# An antibody Fv against a Lachnospiraceae acyl carrier protein

The target was an acyl carrier protein from Lachnospiraceae, one of the small proteins that hold growing acyl chains during biosynthesis. Its site combined a helical face bearing hydrophobic and acidic side chains, the loop that follows, and a charged patch near the N-terminus.

Target sequence: MCNLEKYDEIFVDVFSIEEKNLNENIVRGAVKDWDSLGHVKLITTIEDVFNIMFDTEDILEFDSYDKGKEILKKYNITV

Starting Fv: VH: DVQLQESGPGLVKPSQSLSLTCSVTGYSDTSSYRINWIRQFPGNKLEWMGYIIFDIFTEYNPSLKNRVSITRDTSKNQFFLKLNSVTAEDTARYYCTRGGNGFNYWGQGTLVTVSA VL: DIVMTQSQKFMSTSVGDRVSITCKASQNVKFRVAWYQQKPGQSPKLLIYSADDRYTGVPDRFTGSGSGTDFTLTINNMKSEDLADYFCQQSSGTPPTFGAGTKLELK

Predicted complex (target, then binder):
Amino acid sequence: MCNLEKYDEIFVDVFSIEEKNLNENIVRGAVKDWDSLGHVKLITTIEDVFNIMFDTEDILEFDSYDKGKEILKKYNITV
Amino acid sequence: DVQLQESGPGLVKPSQSLSLTCSVTGYSDTSSYRINWIRQFPGNKLEWMGYIIFDIFTEYNPSLKNRVSITRDTSKNQFFLKLNSVTAEDTARYYCTRGGNGFNYWGQGTLVTVSA
Amino acid sequence: DIVMTQSQKFMSTSVGDRVSITCKASQNVKFRVAWYQQKPGQSPKLLIYSADDRYTGVPDRFTGSGSGTDFTLTINNMKSEDLADYFCQQSSGTPPTFGAGTKLELK
């Protein structure tokens, strides 16, 4: 699977949302299951799937589907 | 280099509690680490026991039926396993590991024998 | 629990062979499979994560493949240092679970 497919599957799995609905509107304030536990599950799953370790600032700034794609560029992951 | 090392008593009597420590070296801030405990039985079967992350988020293997707890001392980069009410079937090599989609760091493991 | 089945407990092989170790999940685990190597007296070492990604420092003769329920670890040009136990592991469901292992032995 390509990086985008892996990235999308993580959002589908953690937040129980349909892949077709993954777009710029997927932001922390608009996603029901994106509470503190959901955030931790999202971050740690992304770290493990892509074999990276986020800096603390990146964890805090990761507040949307699109922002996450930008953050991953810092770690040489293009999605 | 990040290293994990397990420590604790190698012999525990039935019905008592097993208590182990995982010490992390080579990194000063492990707050975001997902630290797991995994055990390997005689015959090589591996069983995930649970994890902790950010001192407060834990999940445990349901097969352990609330016998397990995992905690952390944030000041010492140490993580702890407690397994209550042990029997001979809990005899295994116990590992602490980092990761969740592939466990990329493993300690050497510590053998715990449960015997009268 | 998701059961990971490695149908071959032992496999006889020779140096230079291409070896394929299989693992079947009891339900769809998508790409969330890892493979480990364990030598006697050592802890498991991660070889493959996310079904087909080689972990850092793993020789390119090790390849992972598969998705869904059927997964394979392939060793091209088998070397004597590759004699070990190999385990698959899924992380799609909780708890994560391991296969029972496949031991590679010399013929």

All structures and binding effects here were computed, not measured. Numbering is sequential along each chain, rather than by an antibody scheme. Binder residues are marked heavy or light, and the rest are the target's. Each mutant was built on and compared with the template, the best design up to that point.

## CDR-H2 and the light-chain framework

Heavy F54Y left predicted affinity about level and was not kept. Tyrosine rested on Val40 as phenylalanine had, and its hydroxyl found no partner. Elsewhere, heavy Arg98 lost Met53 and heavy Asn101 lost its backbone hydrogen bond to Asp48.

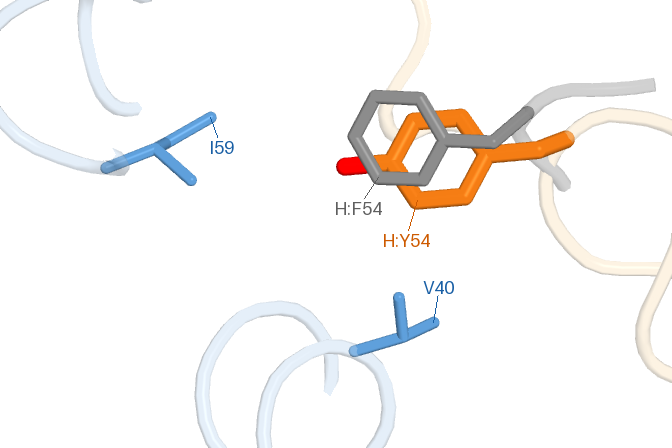
Heavy F54Y near Val40 and Ile59, with the old side chain gray, the new one orange and target residues blue. Only one of the repeated predictions is pictured each time, with dashes for its possible hydrogen bonds; only those that persist from model to model count as bonds in the text.

With heavy I53D and F54V, predicted affinity fell sharply. Heavy Ile53 had covered Val40 and Thr44, and heavy Phe54 had shared Val40, but the mutant could not be placed reliably. A carboxylate probably suited this nonpolar patch poorly, though the smaller valine may also have contributed.

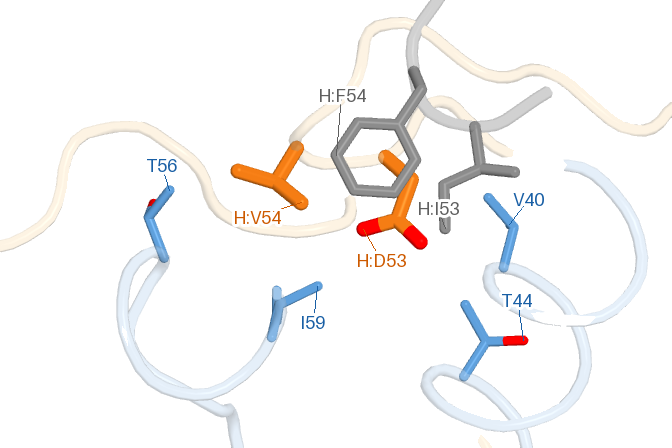
Heavy I53D and F54V with Val40, Thr44, Thr56 and Ile59.

Light Y49M ranked worse. This framework tyrosine had lain against Val49 and Asn51, whereas methionine reached only Val49. Neighboring light Ser50 lost its hydrogen bond to the Val49 backbone, and light Arg32 its salt bridge to Glu9. A flexible chain seemed a poor substitute for a flat ring.

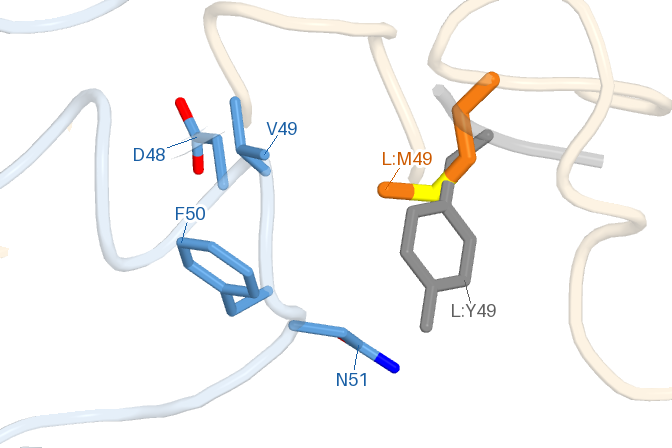
Light Y49M with Asp48, Val49, Phe50 and Asn51.

Heavy I53F with light T94N improved the modelled interface, and the pair entered the template. Heavy Phe53 covered Val40 and Thr44 as isoleucine had, while heavy Phe54 left Val40. Heavy Arg34 gained packing against Thr44 and a salt bridge to Glu47. Light position 94 made no lasting contact before or after, so the larger hydrophobe was the likelier cause, but neither swap was tested alone.

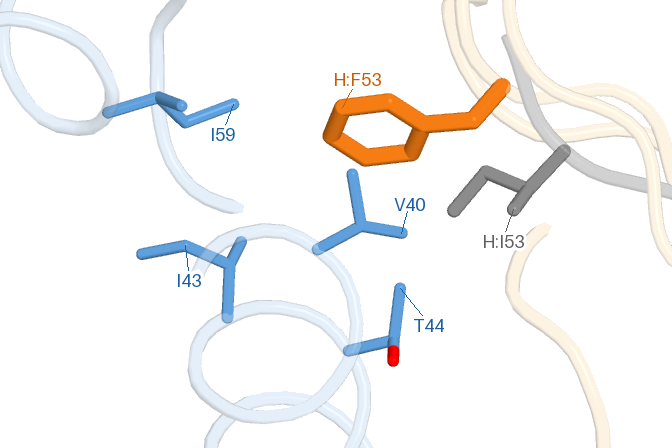
Heavy I53F with Val40, Ile43, Thr44 and Ile59.

## The helical face and the start of the loop

Heavy R34T with light Y55H was strongly disfavored by the calculation, which gave no dependable pose. Heavy Arg34 had lain along Thr44 and paired with Glu47 and Asp48, and light Tyr55 had touched Asn51. Threonine lacks both the reach and the charge for those salt bridges, a plausible cost that could not be separated from the histidine's.

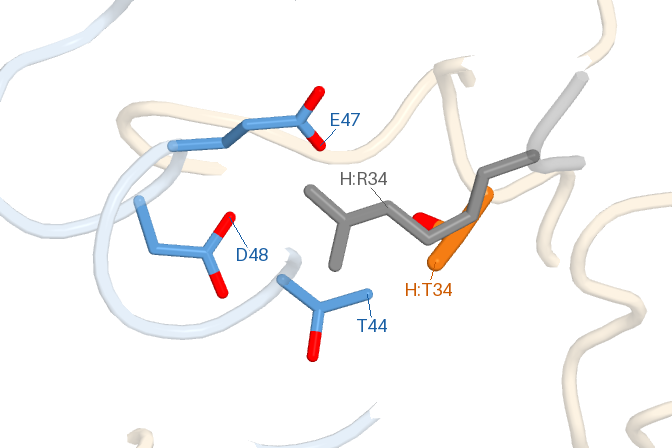
Heavy R34T, laid onto the earlier design's pose, with Thr44, Glu47 and Asp48.

The mutant carrying heavy F53E and light Y49L was predicted to bind far worse, and its placement was uncertain. It gave up one ring on Val40 and Thr44 and another on Val49, Phe50 and Asn51. Glutamate would also have brought negative charge to an already acidic helix.

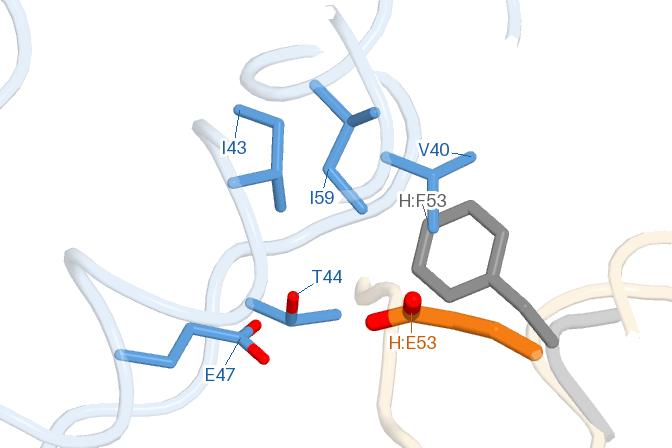
Heavy F53E, laid onto the earlier design's pose, with Val40, Ile43, Thr44, Glu47 and Ile59.

The modelled interface deteriorated with heavy S31D and F53P. Proline kept Val40 but missed Thr44, and heavy position 31 traded a glancing contact with Met53 for one with Thr56. Heavy Phe54 settled on Val40 and Ile43, and heavy Asp29 hydrogen-bonded to Thr56, but these gains apparently did not compensate.

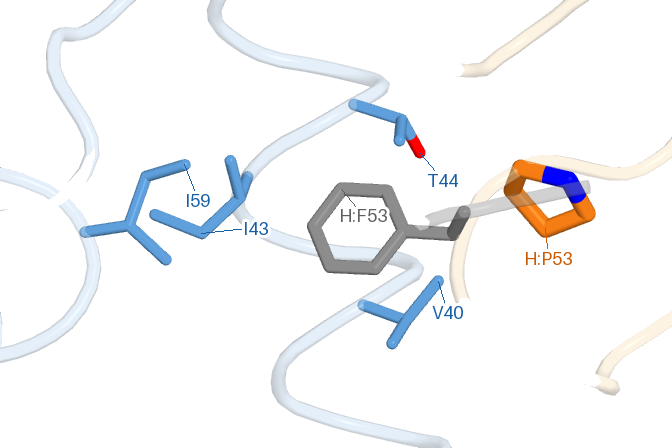
Heavy F53P with Val40, Ile43, Thr44 and Ile59.

Heavy R34I, on its own, ranked far worse and yielded no trustworthy pose. Isoleucine could offer nonpolar surface to Thr44 but could not replace the salt bridges to Glu47 and Asp48. This suggested that the position needed a long, positive side chain.

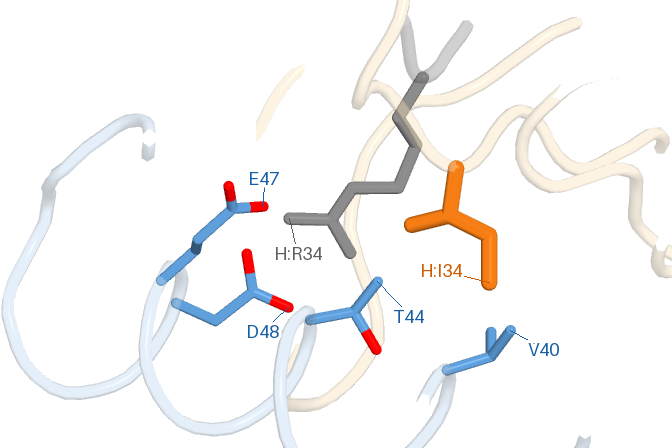
Heavy R34I with Val40, Thr44, Glu47 and Asp48.

## The light-chain side

Predicted affinity dropped steeply with heavy F103L and light F31R, and the binding mode was unresolved. Light Phe31 had nestled among Met1, Lys6, Glu9 and Val49, where arginine might pair with Glu9 but would bring like charge near Lys6. Heavy Phe103 had no persistent target contact, though it may have supported the Fv internally.

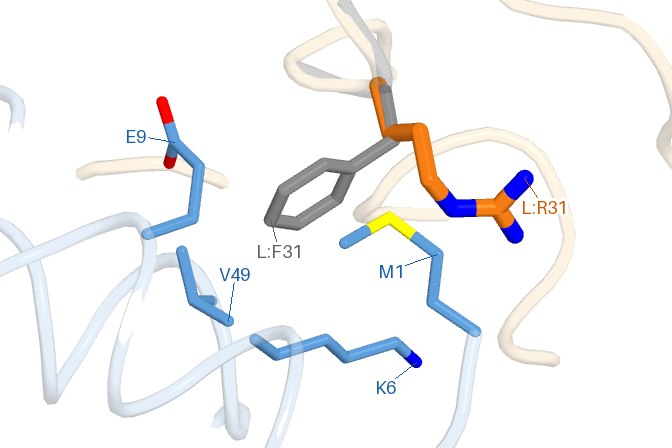
Light F31R, laid onto the earlier design's pose, with Met1, Lys6, Glu9 and Val49.

Light S50H with D53N was also heavily disfavored, leaving no credible model of the complex. Light Ser50 had hydrogen-bonded to the Val49 backbone, and light Asp53 had formed a salt bridge with Lys6. Histidine may have crowded the former site, while asparagine removed the charge needed for the latter.

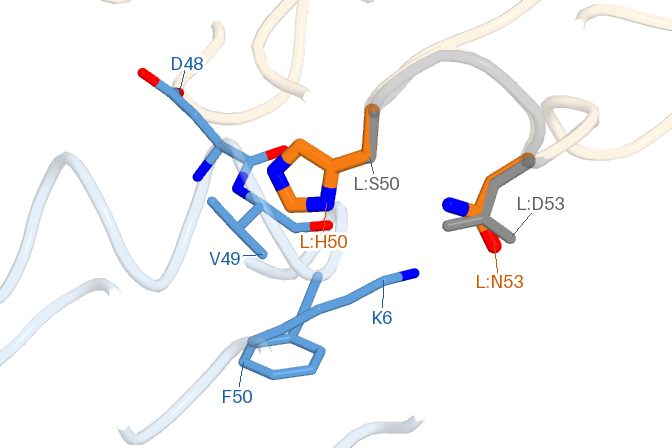
Light S50H and D53N, laid onto the earlier design's pose, with Lys6, Asp48, Val49 and Phe50.

Light Y49L alone was predicted to bind far worse. Leucine retained Asn51 but lost the tyrosine's contacts with Val49 and Phe50. As with methionine, hydrophobicity without a broad ring appeared insufficient. This swap could therefore have explained much of the earlier loss with heavy F53E.

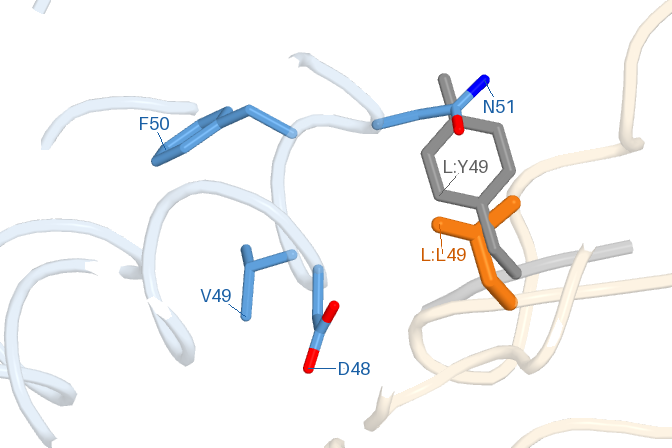
Light Y49L with Asp48, Val49, Phe50 and Asn51.

## CDR-H1, CDR-H3 and the target's loop

Heavy Y33G raised predicted affinity and was carried forward. Heavy Tyr33 had touched Met53 in the starting design but had no stable contact in the template, and glycine made none either. The contacts did not explain the gain, although less bulk or a freer backbone may have helped CDR-H1 settle.

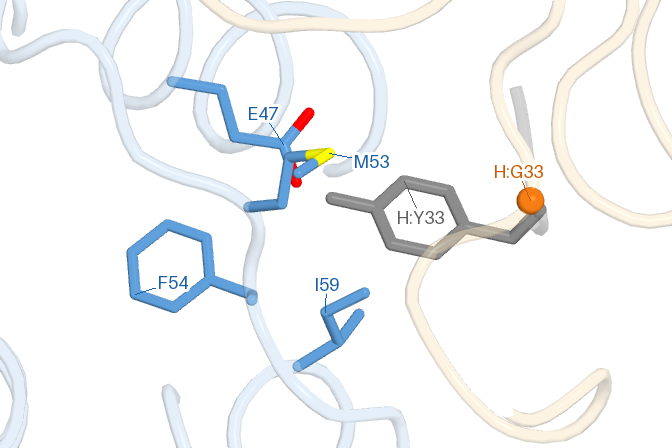
Heavy Y33G with the target's Glu47, Met53, Phe54 and Ile59.

Heavy G100R with light Y49S ranked far worse, with no convincing pose. Heavy Gly100 had only grazed Glu47, Asp48 and Asn51, and arginine may have been too large there despite the nearby acids. Serine also removed the ring from Phe50 and Asn51, so the effect of arginine remained unclear.

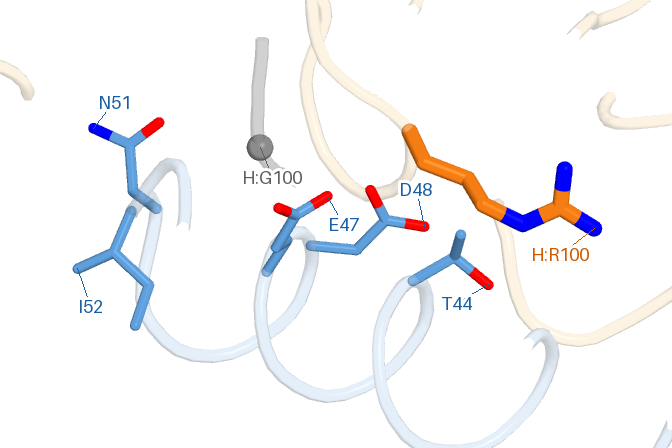
Heavy G100R, laid onto the earlier design's pose, with Thr44, Glu47, Asp48, Asn51 and Ile52.

The calculation favored heavy G100P with N101G, and this mutant became the template. Proline packed against Asn51 and Ile52, where glycine had made only light contact nearby. Heavy position 101 exchanged its packing and main-chain hydrogen bond with Asp48 for a main-chain bond with Ile52, while heavy Gly102 took over bonding to Asp48. Heavy Tyr105 lost Met53. A rigid proline followed by a flexible glycine plausibly shaped CDR-H3 to match the target's backbone, though the credit belonged to the pair.

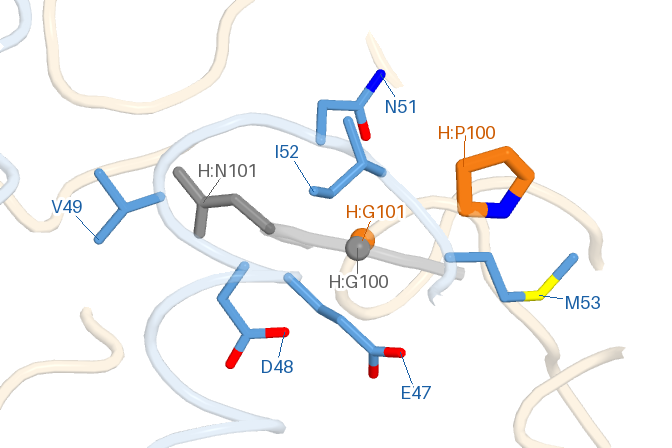
Heavy G100P and N101G with Glu47, Asp48, Val49, Asn51, Ile52 and Met53.

Under heavy T30K and light Y49R, the modelled interface deteriorated badly. Lysine touched Asp55 but lost the main-chain bond that heavy Thr30 had made with Thr56. Arginine kept Asn51 but not Phe50. Hydrogen bonds from heavy Gly101 to Ile52, heavy Asn104 to Asn51 and light Ser50 to Val49 also disappeared. Extra positive charge thus did not suffice, even on an acidic target.

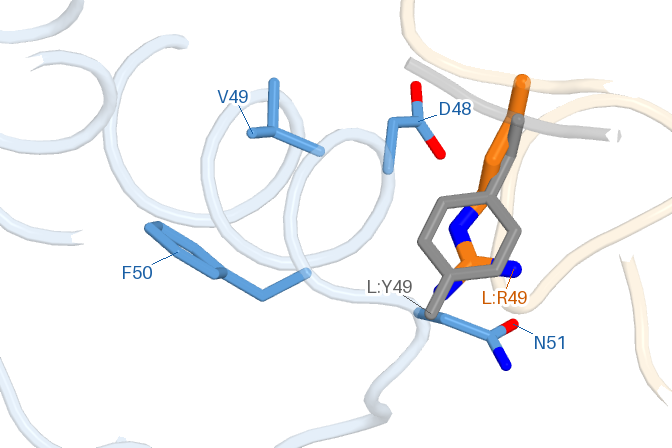
Light Y49R with Asp48, Val49, Phe50 and Asn51.

Heavy G101V with light Y49H was predicted to bind worse. Histidine preserved the ring contacts with Phe50 and Asn51 and added a hydrogen bond to the Val49 backbone. Valine packed against and bonded to Asp48, but the bonds from heavy position 101 to Ile52 and heavy Gly102 to Asp48 were lost. The branched residue may have disturbed the turn, although histidine could have shared the cost.

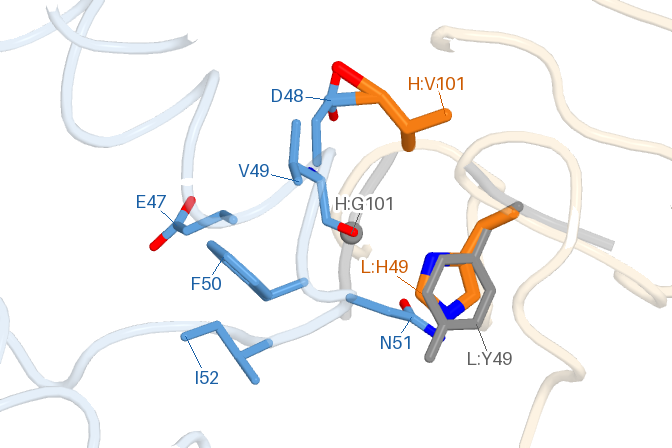
Light Y49H and heavy G101V with Glu47, Asp48, Val49, Phe50, Asn51 and Ile52.

Predicted affinity fell with heavy R34K and G99V. Lysine kept Thr44 and Asp48 but missed Glu47, consistent with arginine's wider head being better able to span both acids. Valine lost the glycine's faint contact with Met53, and the backbone bonds of heavy Gly101 and Gly102 broke. New contacts, including heavy Tyr27 on Met53, did not make up the difference.

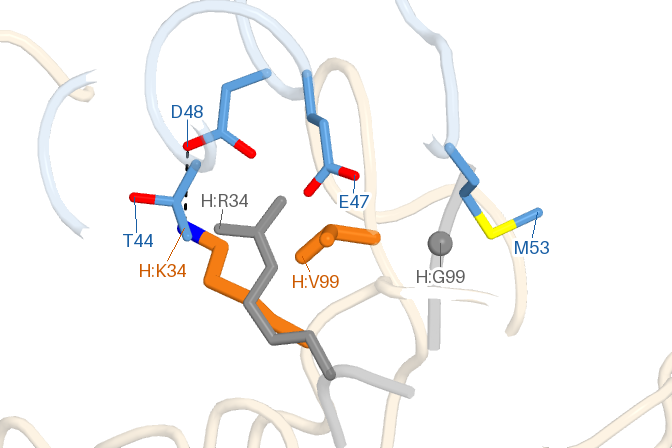
Heavy R34K and G99V with Thr44, Glu47, Asp48 and Met53.

Heavy D29E with P100A ranked worse. Glutamate lost the aspartate's marginal contact with Thr56, and alanine lay against Glu47 instead of Asn51 and Ile52. Heavy Gly101 switched its bond from Ile52 to Asp48, while heavy Gly102 and Asn104 lost their bonds to Asp48 and Asn51. Proline had probably helped hold this arrangement, though alanine was not tested alone.

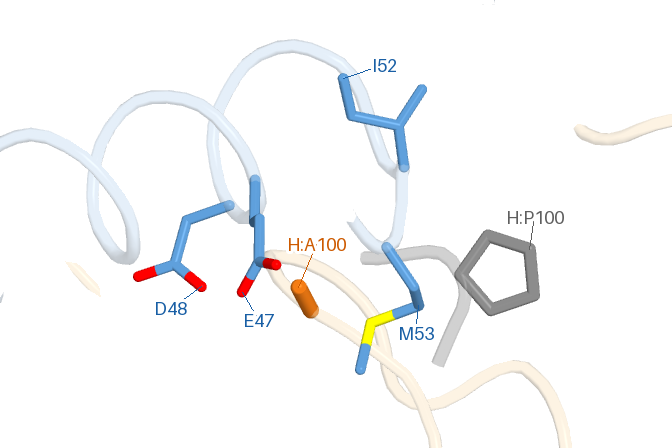
Heavy P100A with Glu47, Asp48, Ile52 and Met53, the old binder laid onto the new pose.

## What the target wants

The best design carried heavy Y33G, I53F, G100P and N101G with light T94N. It ranked far better than the start, and its interface was predicted with confidence.

Final Fv: VH: DVQLQESGPGLVKPSQSLSLTCSVTGYSDTSSGRINWIRQFPGNKLEWMGYIFFDIFTEYNPSLKNRVSITRDTSKNQFFLKLNSVTAEDTARYYCTRGPGGFNYWGQGTLVTVSA VL: DIVMTQSQKFMSTSVGDRVSITCKASQNVKFRVAWYQQKPGQSPKLLIYSADDRYTGVPDRFTGSGSGTDFTLTINNMKSEDLADYFCQQSSGNPPTFGAGTKLELK

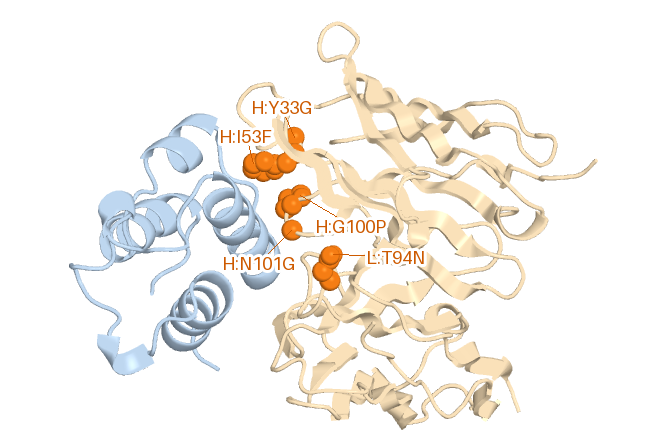
The final complex, with the target pale blue, the binder pale orange and side chains that differ from the start as orange spheres.

On the helix, the predictions favored hydrophobic cover beside a well-placed positive charge. Heavy Phe53 covered Val40 and Thr44, flanked by heavy Phe57 on Leu37 and Val40 and heavy Phe54 on Thr56 and Ile59. Heavy Arg34 bridged Glu47 and Asp48.

Along the loop, they favored backbone pairing. Heavy Pro100, Gly101 and Gly102 fitted Asp48, Asn51 and Ile52, while heavy Thr30 and Ser32 bonded to the main chain of the target's Thr56 and Phe54. Glycine was preferred to tyrosine at heavy position 33.

On the light side, the favored design kept Tyr49 against the target's Phe50 and Asn51, with light Ser50 bonding to the Val49 backbone. Light Phe31 covered the N-terminal patch, where light Lys30 paired with Glu9 and Asp13, and light Asp53 with Lys6.

The clearest swaps to avoid were those removing the arginine at heavy 34 or the aromatic ring at light 49. On weaker evidence from paired swaps, the predictions also disfavored acids or proline at heavy 53, larger residues at heavy 99 to 101, and replacement of light Phe31, Ser50 or Asp53.